The target is the YDG domain of the Arabidopsis thaliana histone H3 lysine-9 methyltransferase SUVH1: GIVPGVEIGDVFFFRFEMCLVGLHSPSMAGIDYLVVKGETEEEPIATSIVSSGYYDNDEGNPDVLIYTGQGGNADKDKQSSDQKLERGNLALEKSLRRDSAVRVIRGLKEASHNAKIYIYDGLYEIKESWVEKGKSGHNTFKYKLVR

The starting binder is a nanobody of 126 residues: QVQLQESGGGLVQAGGSLRLSCAASGRDLELYDMGWYRQAPGKEREFVATIDLVGDTEYADSVKGRFTISRDNAKNTVYLQMNSLKPEDTAVYYCAAVLYRRGGRSPTDEDYYDYWGQGTQVTVSS

Co-folded model of the target and the binder:
Amino acid sequence: GIVPGVEIGDVFFFRFEMCLVGLHSPSMAGIDYLVVKGETEEEPIATSIVSSGYYDNDEGNPDVLIYTGQGGNADKDKQSSDQKLERGNLALEKSLRRDSAVRVIRGLKEASHNAKIYIYDGLYEIKESWVEKGKSGHNTFKYKLVR
Amino acid sequence: QVQLQESGGGLVQAGGSLRLSCAASGRDLELYDMGWYRQAPGKEREFVATIDLVGDTEYADSVKGRFTISRDNAKNTVYLQMNSLKPEDTAVYYCAAVLYRRGGRSPTDEDYYDYWGQGTQVTVSS
């Protein structure tokens, strides 16, 4: 949901700043979620994601984001196993089914000093989800988010 | 594109059991949400059961407690175990699948699914 005092375009220099204001709590994970009571059992619901900026946009439309799920990386630069529908990935899937909005933060690198900044990009709705094989041949979860 | 083929239909006496199978080719079913629908003569196709890619299931009220949907991703097959069959269960049963799951649509709605099998006849005699 909306975080009081945080506006679209607000810039953050560190992940912990986003935790302090309630925008995104995990220090390393790209998907934040809460566990809520469902009809029969507790289920995770996604609250925010950190995206790698404009490289995740689909079709050149700045209002559409194709987000890749997490997991399956024994090497940070290379997927070595299938992603699983658990934790953050499951939270995104449940948010799709509930039509629950997700805060999007974009991580960007400044070219001259290789410094990373984070920009709050507002609320998005998850419109679609699917699984596809990545370049390594392993299953990767994909989520289409639309502002 | 995934292609779906149902089997296991036939004639069974009321109170009996039958197991339907839905075999897929062309794509791995583990990536899909799956469902079973049925259509009796002169009626519209109706929801029976659905199972998502993590195994969460939903059933029509008319079949709860009697039917069980399951999936075996290693065999690329989805099953519908039908117990305590009634003459009202007589219908052509269709397997359905979707890869791109869309928000705002329910897995119990027919338009949620993009791919359909040809159907298998189940006839329950009194």

The site spans a helical stretch of the target from L90 to R97, a strand from E125 to V131, neighbouring strand residues N139 and F141, and loop residues D82 to L85 and D99. Numbering runs sequentially along each chain, with no antibody scheme. Every structure and outcome we will see is a computer prediction, untested at the bench. Each variant is made from the best binder so far, which we call the parent.

## Variant 1: E30H/L99Y/R102Y

We begin with E30H/L99Y/R102Y, one replacement in CDR1 and two in CDR3, and predicted binding is reduced. Neither this variant nor the starting design is placed reliably on the target, so contacts cannot tell us why.

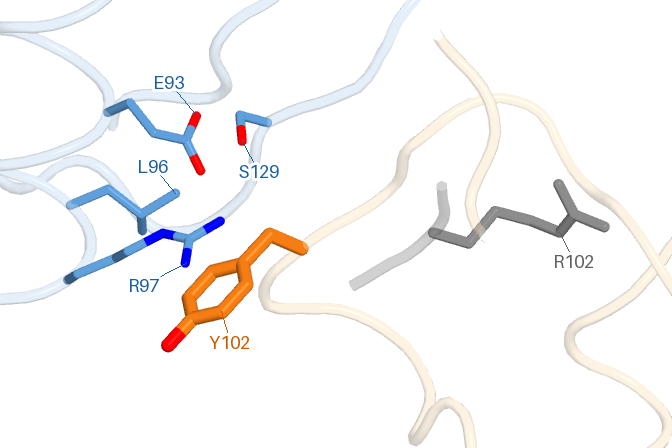
R102Y near target E93, L96, R97 and S129, with the old binder laid onto the new pose, the old side chain gray, the new one orange and target residues blue. Dashes in these pictures mark polar contacts in a single prediction; the text goes by what most predictions agree on, which may be fewer bonds.

## Variant 2: V54L

V54L, in CDR2, is probably inferior by the score. Leucine adds a little hydrophobic bulk, but we still have no trustworthy pose to interpret. The starting design remains the parent.

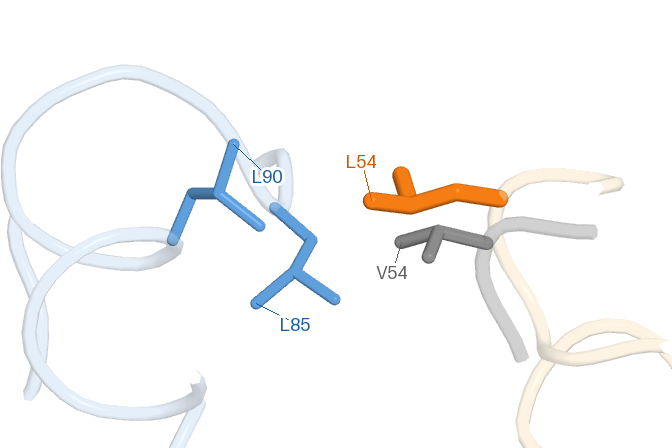
V54L beside target L85 and L90.

## Variant 3: Y100R

With Y100R, in CDR3, predicted binding is improved. The binder now has a credible pose, in which R100 forms a salt bridge with target E128 and rests against target W130. Arginine plausibly suits this spot because it offers a charged tip to the acid and a long stem to the ring. This becomes the parent.

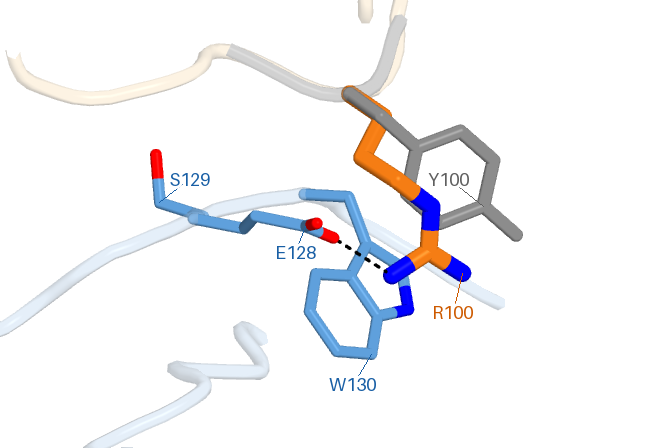
Y100R with target E128, S129 and W130.

## Variant 4: G103N/G104K

Replacing two CDR3 glycines, G103N/G104K, leaves predicted binding essentially unchanged. In the parent, G103 makes a backbone-to-backbone hydrogen bond with target K127, and G104 grazes target D99. The variant sits differently, with the N103 backbone bonding to target E128 and K104 just reaching that same residue. We keep the parent.

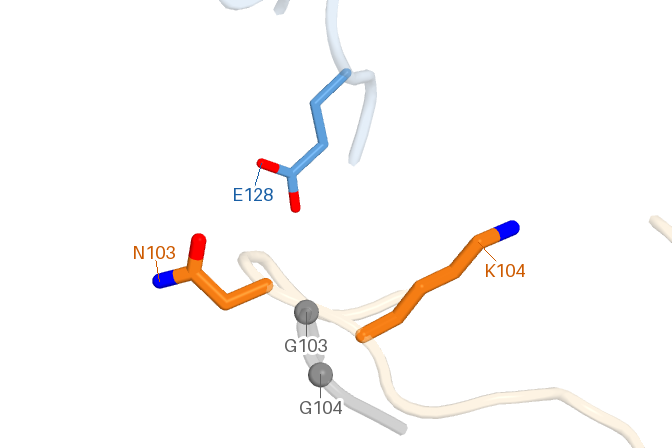
G103N/G104K near target E128, with the old binder overlaid on the new pose.

## Variant 5: R101A

R101A trims a CDR3 side chain to a methyl group, and predicted affinity is lower. The parent's R101 lies against target E93, forms a salt bridge with it, and hydrogen bonds to target S129, including backbone to backbone. With alanine the pose becomes uncertain, which suggests that this arginine helps anchor the loop.

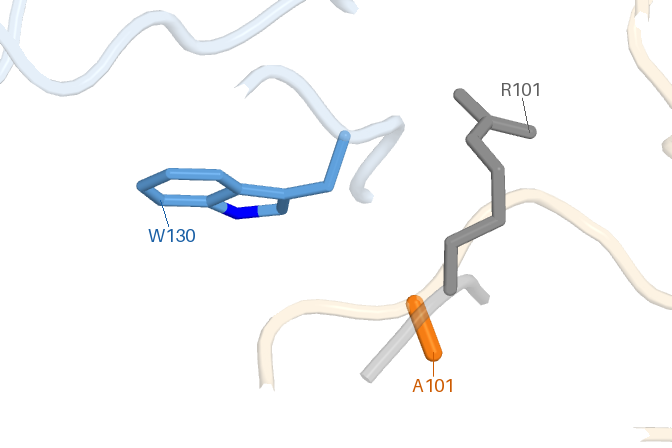
R101A near target W130, with the old binder superimposed on the new pose.

## Variant 6: D52E/L53F

The CDR2 pair D52E/L53F is superior by the score. Where D52 hardly reaches target R97, the longer E52 makes a salt bridge. F53 keeps the leucine's contact with target L85 and extends to target E93 and F141. In CDR3, the backbone also gains hydrogen bonds to target D99 and R97. Either replacement could be responsible, and both go forward.

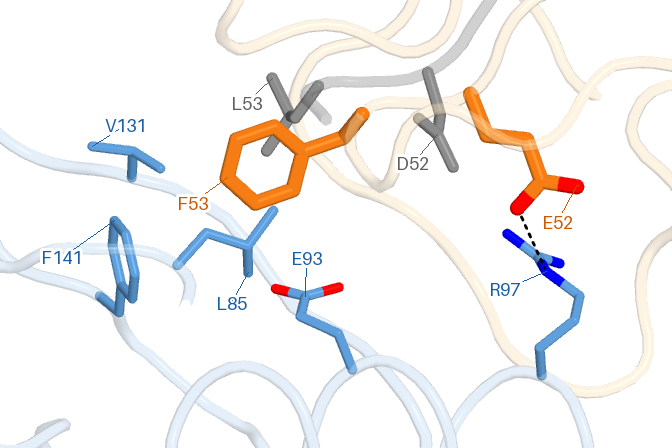
D52E/L53F among target L85, E93, R97, V131 and F141.

## Variant 7: R100F

Back in CDR3, R100F gives a much lower predicted affinity. The parent's R100 lies against target E128 and W130 and pairs with the glutamate's charge. Phenylalanine cannot make that salt bridge, and no dependable pose remains. As with the original tyrosine, an aromatic ring seems a poor substitute.

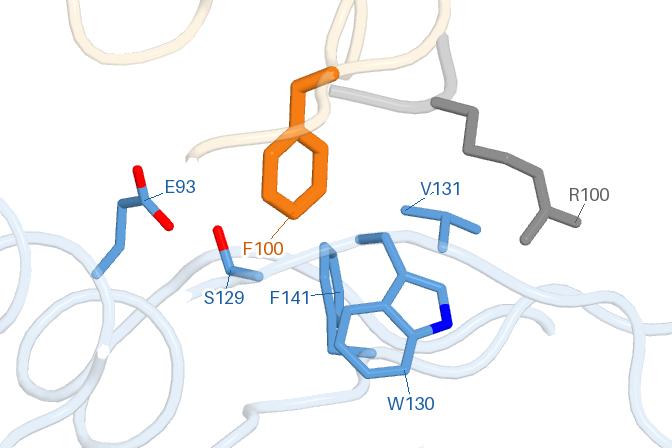
R100F with target E93, S129, W130, V131 and F141, the old binder laid onto the new pose.

## Variant 8: L31Y/F53L/G103R

L31Y/F53L/G103R changes all three CDRs, and predicted binding is slightly improved. L31 touches only target V131, whereas Y31 also covers target N139 and F141 and hydrogen bonds to the backbone of target Q83. Restoring L53 gives up that position's contact with F141.

R103 keeps the backbone bond to target K127 and adds packing and salt bridges with target D99 and E125, although it comes near the positive charge of K127. Some hydrogen bonds from CDR3 to target R97 and D99 disappear. The small gain may reflect these trades, and all three replacements enter the parent.

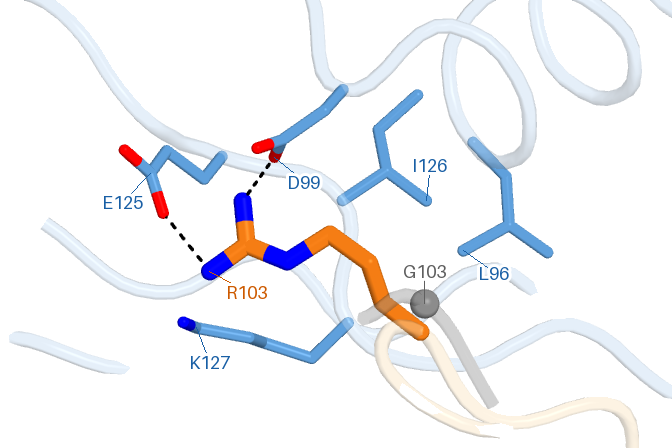
G103R with target L96, D99, E125, I126 and K127.

## Variant 9: R101H

R101H, in CDR3, is inferior by the score. Histidine preserves the hydrogen bonds to target S129 and turns a like-charge approach to target R97 into a hydrogen bond. However, the salt bridge to target E93 goes, presumably because histidine is shorter and mostly neutral. Binder D56 also switches its salt bridge from target K94 to R98.

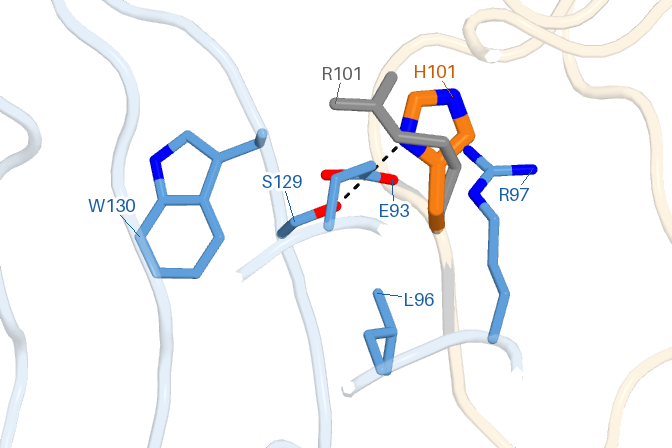
R101H among target E93, L96, R97, S129 and W130.

## Variant 10: Y31F

Y31F removes a single hydroxyl from CDR1, and predicted binding is reduced. The ring still sits on target V131, N139 and F141, but the hydrogen bond to the backbone of target Q83 is gone. That argues for the hydroxyl, although other contacts shift too, including the loss of binder R103's salt bridge to target E125.

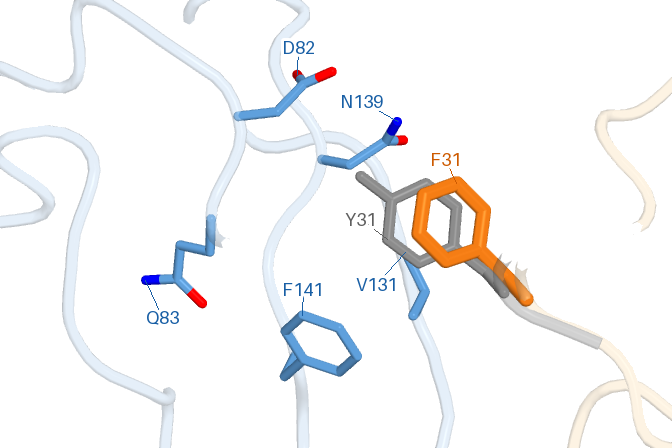
Y31F with target D82, Q83, V131, N139 and F141.

## Variant 11: E52W

With E52W, in CDR2, predicted affinity is slightly higher. Glutamate both touches target R97 and pairs with its charge, while tryptophan keeps only the packing. A broad aromatic face is a good partner for arginine, which may make up for the missing salt bridge. W52 joins the parent.

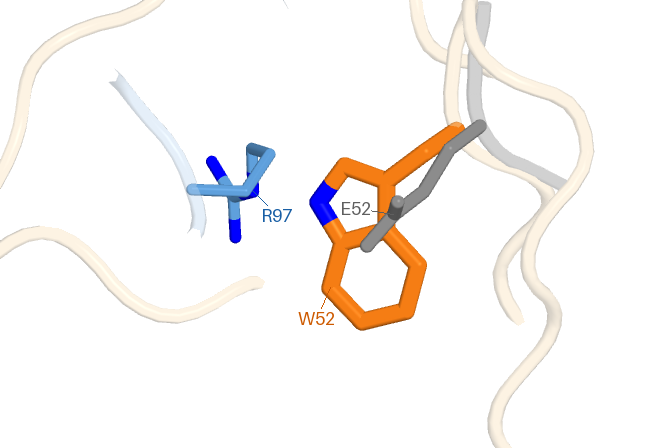
E52W beside target R97.

## Variant 12: L53F/R103G

L53F/R103G, in CDR2 and CDR3, is inferior by the score. F53 regains target F141, but G103 retains only the backbone bond to target K127, giving up all of the arginine's packing and salt bridges. In CDR1, E30 loses its salt bridge to target K84, and Y31 its bond to target Q83. We cannot assign the cost to one replacement.

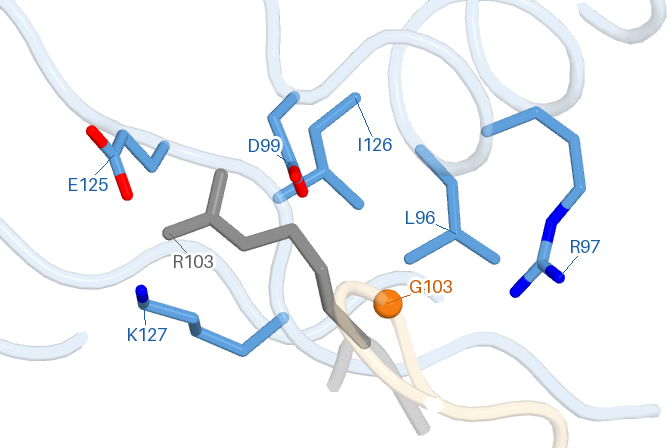
R103G near target L96, R97, D99, E125, I126 and K127.

## Variant 13: V54M/L99S/R103D

For V54M/L99S/R103D, again in CDR2 and CDR3, predicted binding is greatly reduced. M54 adds target L85 and E93 to the valine's contacts with target L90 and K94. Binder S99 loses the leucine's packing against target V131. D103 touches target K127 and forms a salt bridge with it, but sits close to the target's acidic D99 and E125. Repulsion and lost hydrophobic contact may both contribute.

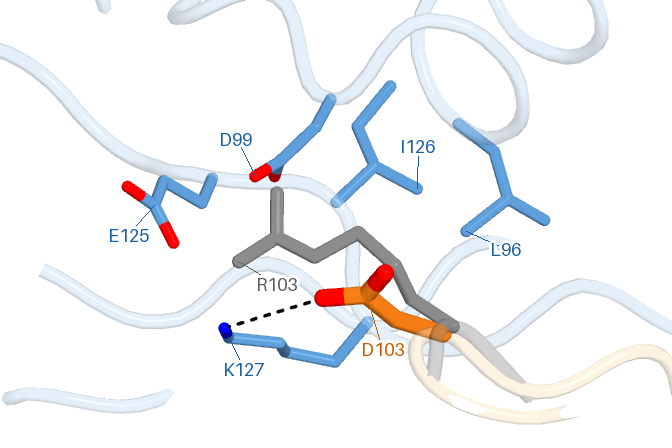
R103D with target L96, D99, E125, I126 and K127.

## Variant 14: W52D/R101H

W52D/R101H is far inferior by the score. In CDR2, D52 keeps contact with target R97 and adds a salt bridge to it, as does binder D33. In CDR3, H101 again lacks the bridge to target E93. The new charge pairs apparently fail to compensate, though both replacements could share in the loss.

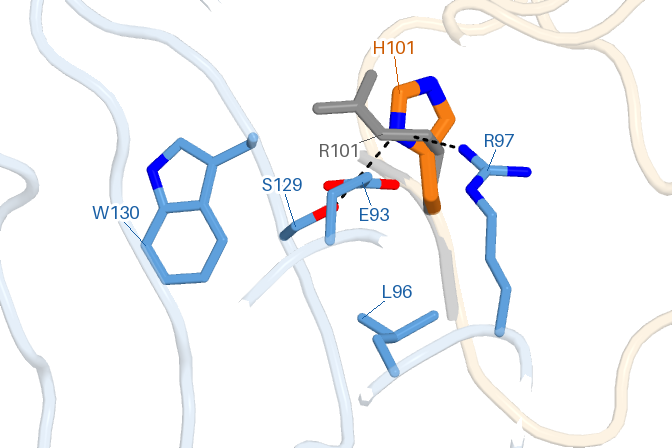
R101H beside target E93, L96, R97, S129 and W130.

## Variant 15: R101H

Now R101H comes alone, on the parent carrying W52, and predicted affinity is much lower. Hydrogen bonding to target S129 persists, but the salt bridge to target E93 is lost, along with the one between binder D56 and target K94. So this replacement is enough for a large drop without any change at position 52.

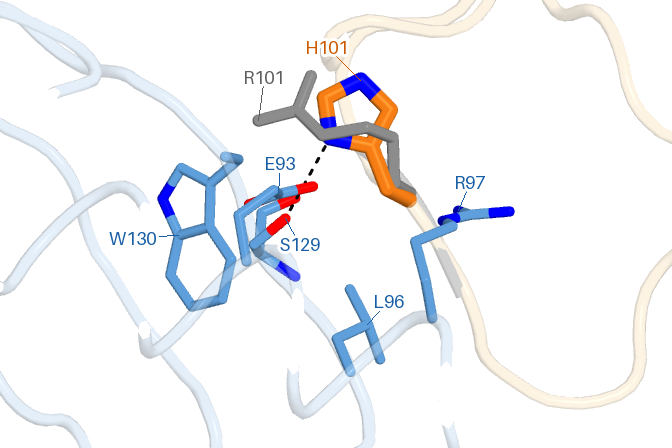
R101H surrounded by target E93, L96, R97, S129 and W130.

## Variant 16: R100L/R102W

R100L/R102W exchanges two CDR3 arginines for hydrophobic residues, and predicted binding is sharply reduced. In the parent, both form salt bridges with target E128. The new side chains still touch that glutamate, and L100 still meets target W130, but neither balances the charge. Packing alone appears insufficient here.

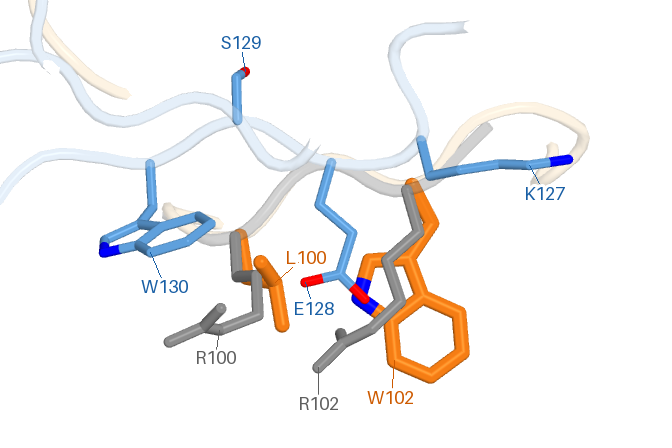
R100L/R102W along target K127, E128, S129 and W130.

## Variant 17: R103T

With R103T, in CDR3, predicted binding is about unchanged. Threonine keeps the backbone bond and the packing with target K127, while losing contact with target L96 and the salt bridges to target D99 and E125. Those bridges may be worth little overall, perhaps because arginine also pays for approaching the positive K127. The parent keeps R103.

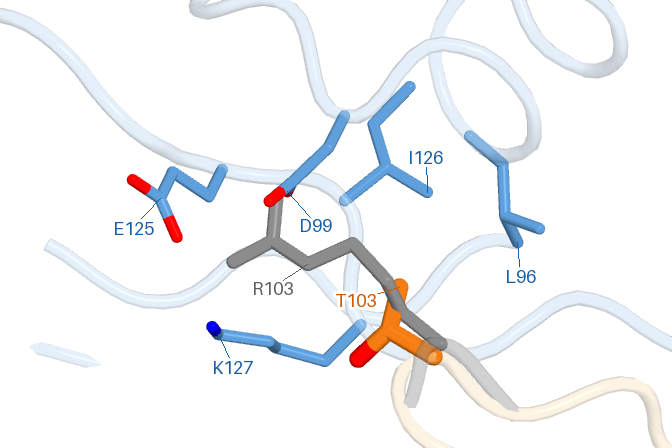
R103T with target L96, D99, E125, I126 and K127.

## Variant 18: R103G

At the same position, R103G gives a lower predicted affinity. The backbone bond to target K127 survives, but every side-chain contact goes. Since threonine is tolerated, the likelier causes are lost packing against K127 or glycine's extra flexibility, rather than lost charge.

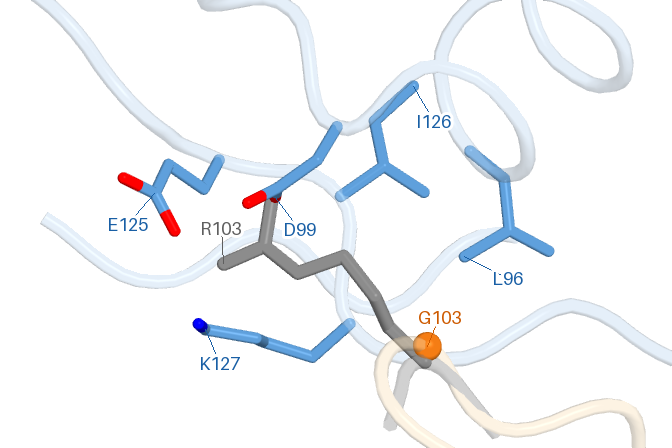
R103G beside target L96, D99, E125, I126 and K127.

## Variant 19: E30D/Y31H/R100K

E30D/Y31H/R100K, across CDR1 and CDR3, is far inferior by the score. The shorter D30 loses the salt bridge to target K84. H31 keeps target V131 and hydrogen bonds to target N139, but loses target F141 and Q83. K100 reproduces the arginine's contacts with target E128 and W130, while binder L53 leaves target L85 and E93. The contacts point toward the CDR1 replacements, but lysine is never tested alone.

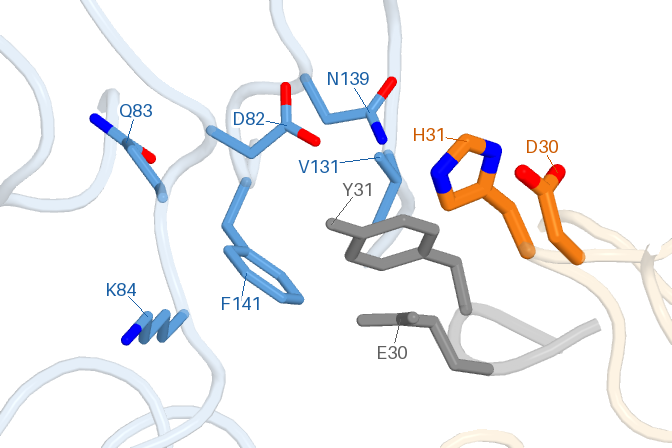
E30D/Y31H with target D82, Q83, K84, V131, N139 and F141.

## The resulting design

The best design overall is variant 11, which differs from the start by L31Y/D52W/Y100R/G103R: QVQLQESGGGLVQAGGSLRLSCAASGRDLEYYDMGWYRQAPGKEREFVATIWLVGDTEYADSVKGRFTISRDNAKNTVYLQMNSLKPEDTAVYYCAAVLRRRRGRSPTDEDYYDYWGQGTQVTVSS

Its predicted binding is greatly improved over the starting design, and its interface is modelled with moderate confidence.

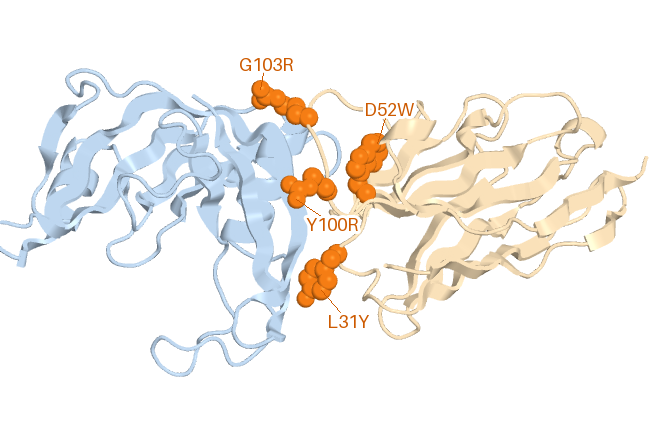
The whole final complex, with the target pale blue, the binder pale orange and side chains that differ from the start as orange spheres.

So what does this target want? Above all, the predictions favor a CDR3 that bonds backbone to backbone with the target strand at K127 and S129 and brings arginines to the nearby acids. Binder R100 engages target E128 and W130, and binder R101 pairs with target E93. Binder R102 also pairs with target E128, though its contribution is never isolated. At binder position 103, arginine and threonine serve about equally.

Around this core, the predictions favor tyrosine at binder position 31, with its ring on target V131, N139 and F141 and its hydroxyl available to the backbone of target Q83. At position 52, tryptophan has a slight edge over glutamate against target R97. Binder L53, V54 and L99 supply hydrophobic packing, and binder E30 and D56 pair with target K84 and K94, although their individual worth is less certain.

The choices to avoid, by these predictions, are tyrosine or phenylalanine at binder position 100, alanine or histidine at 101, phenylalanine at 31, glycine at 103, and hydrophobic residues at 100 and 102 together. An acid at 103 is also suspect, since it faces target D99 and E125.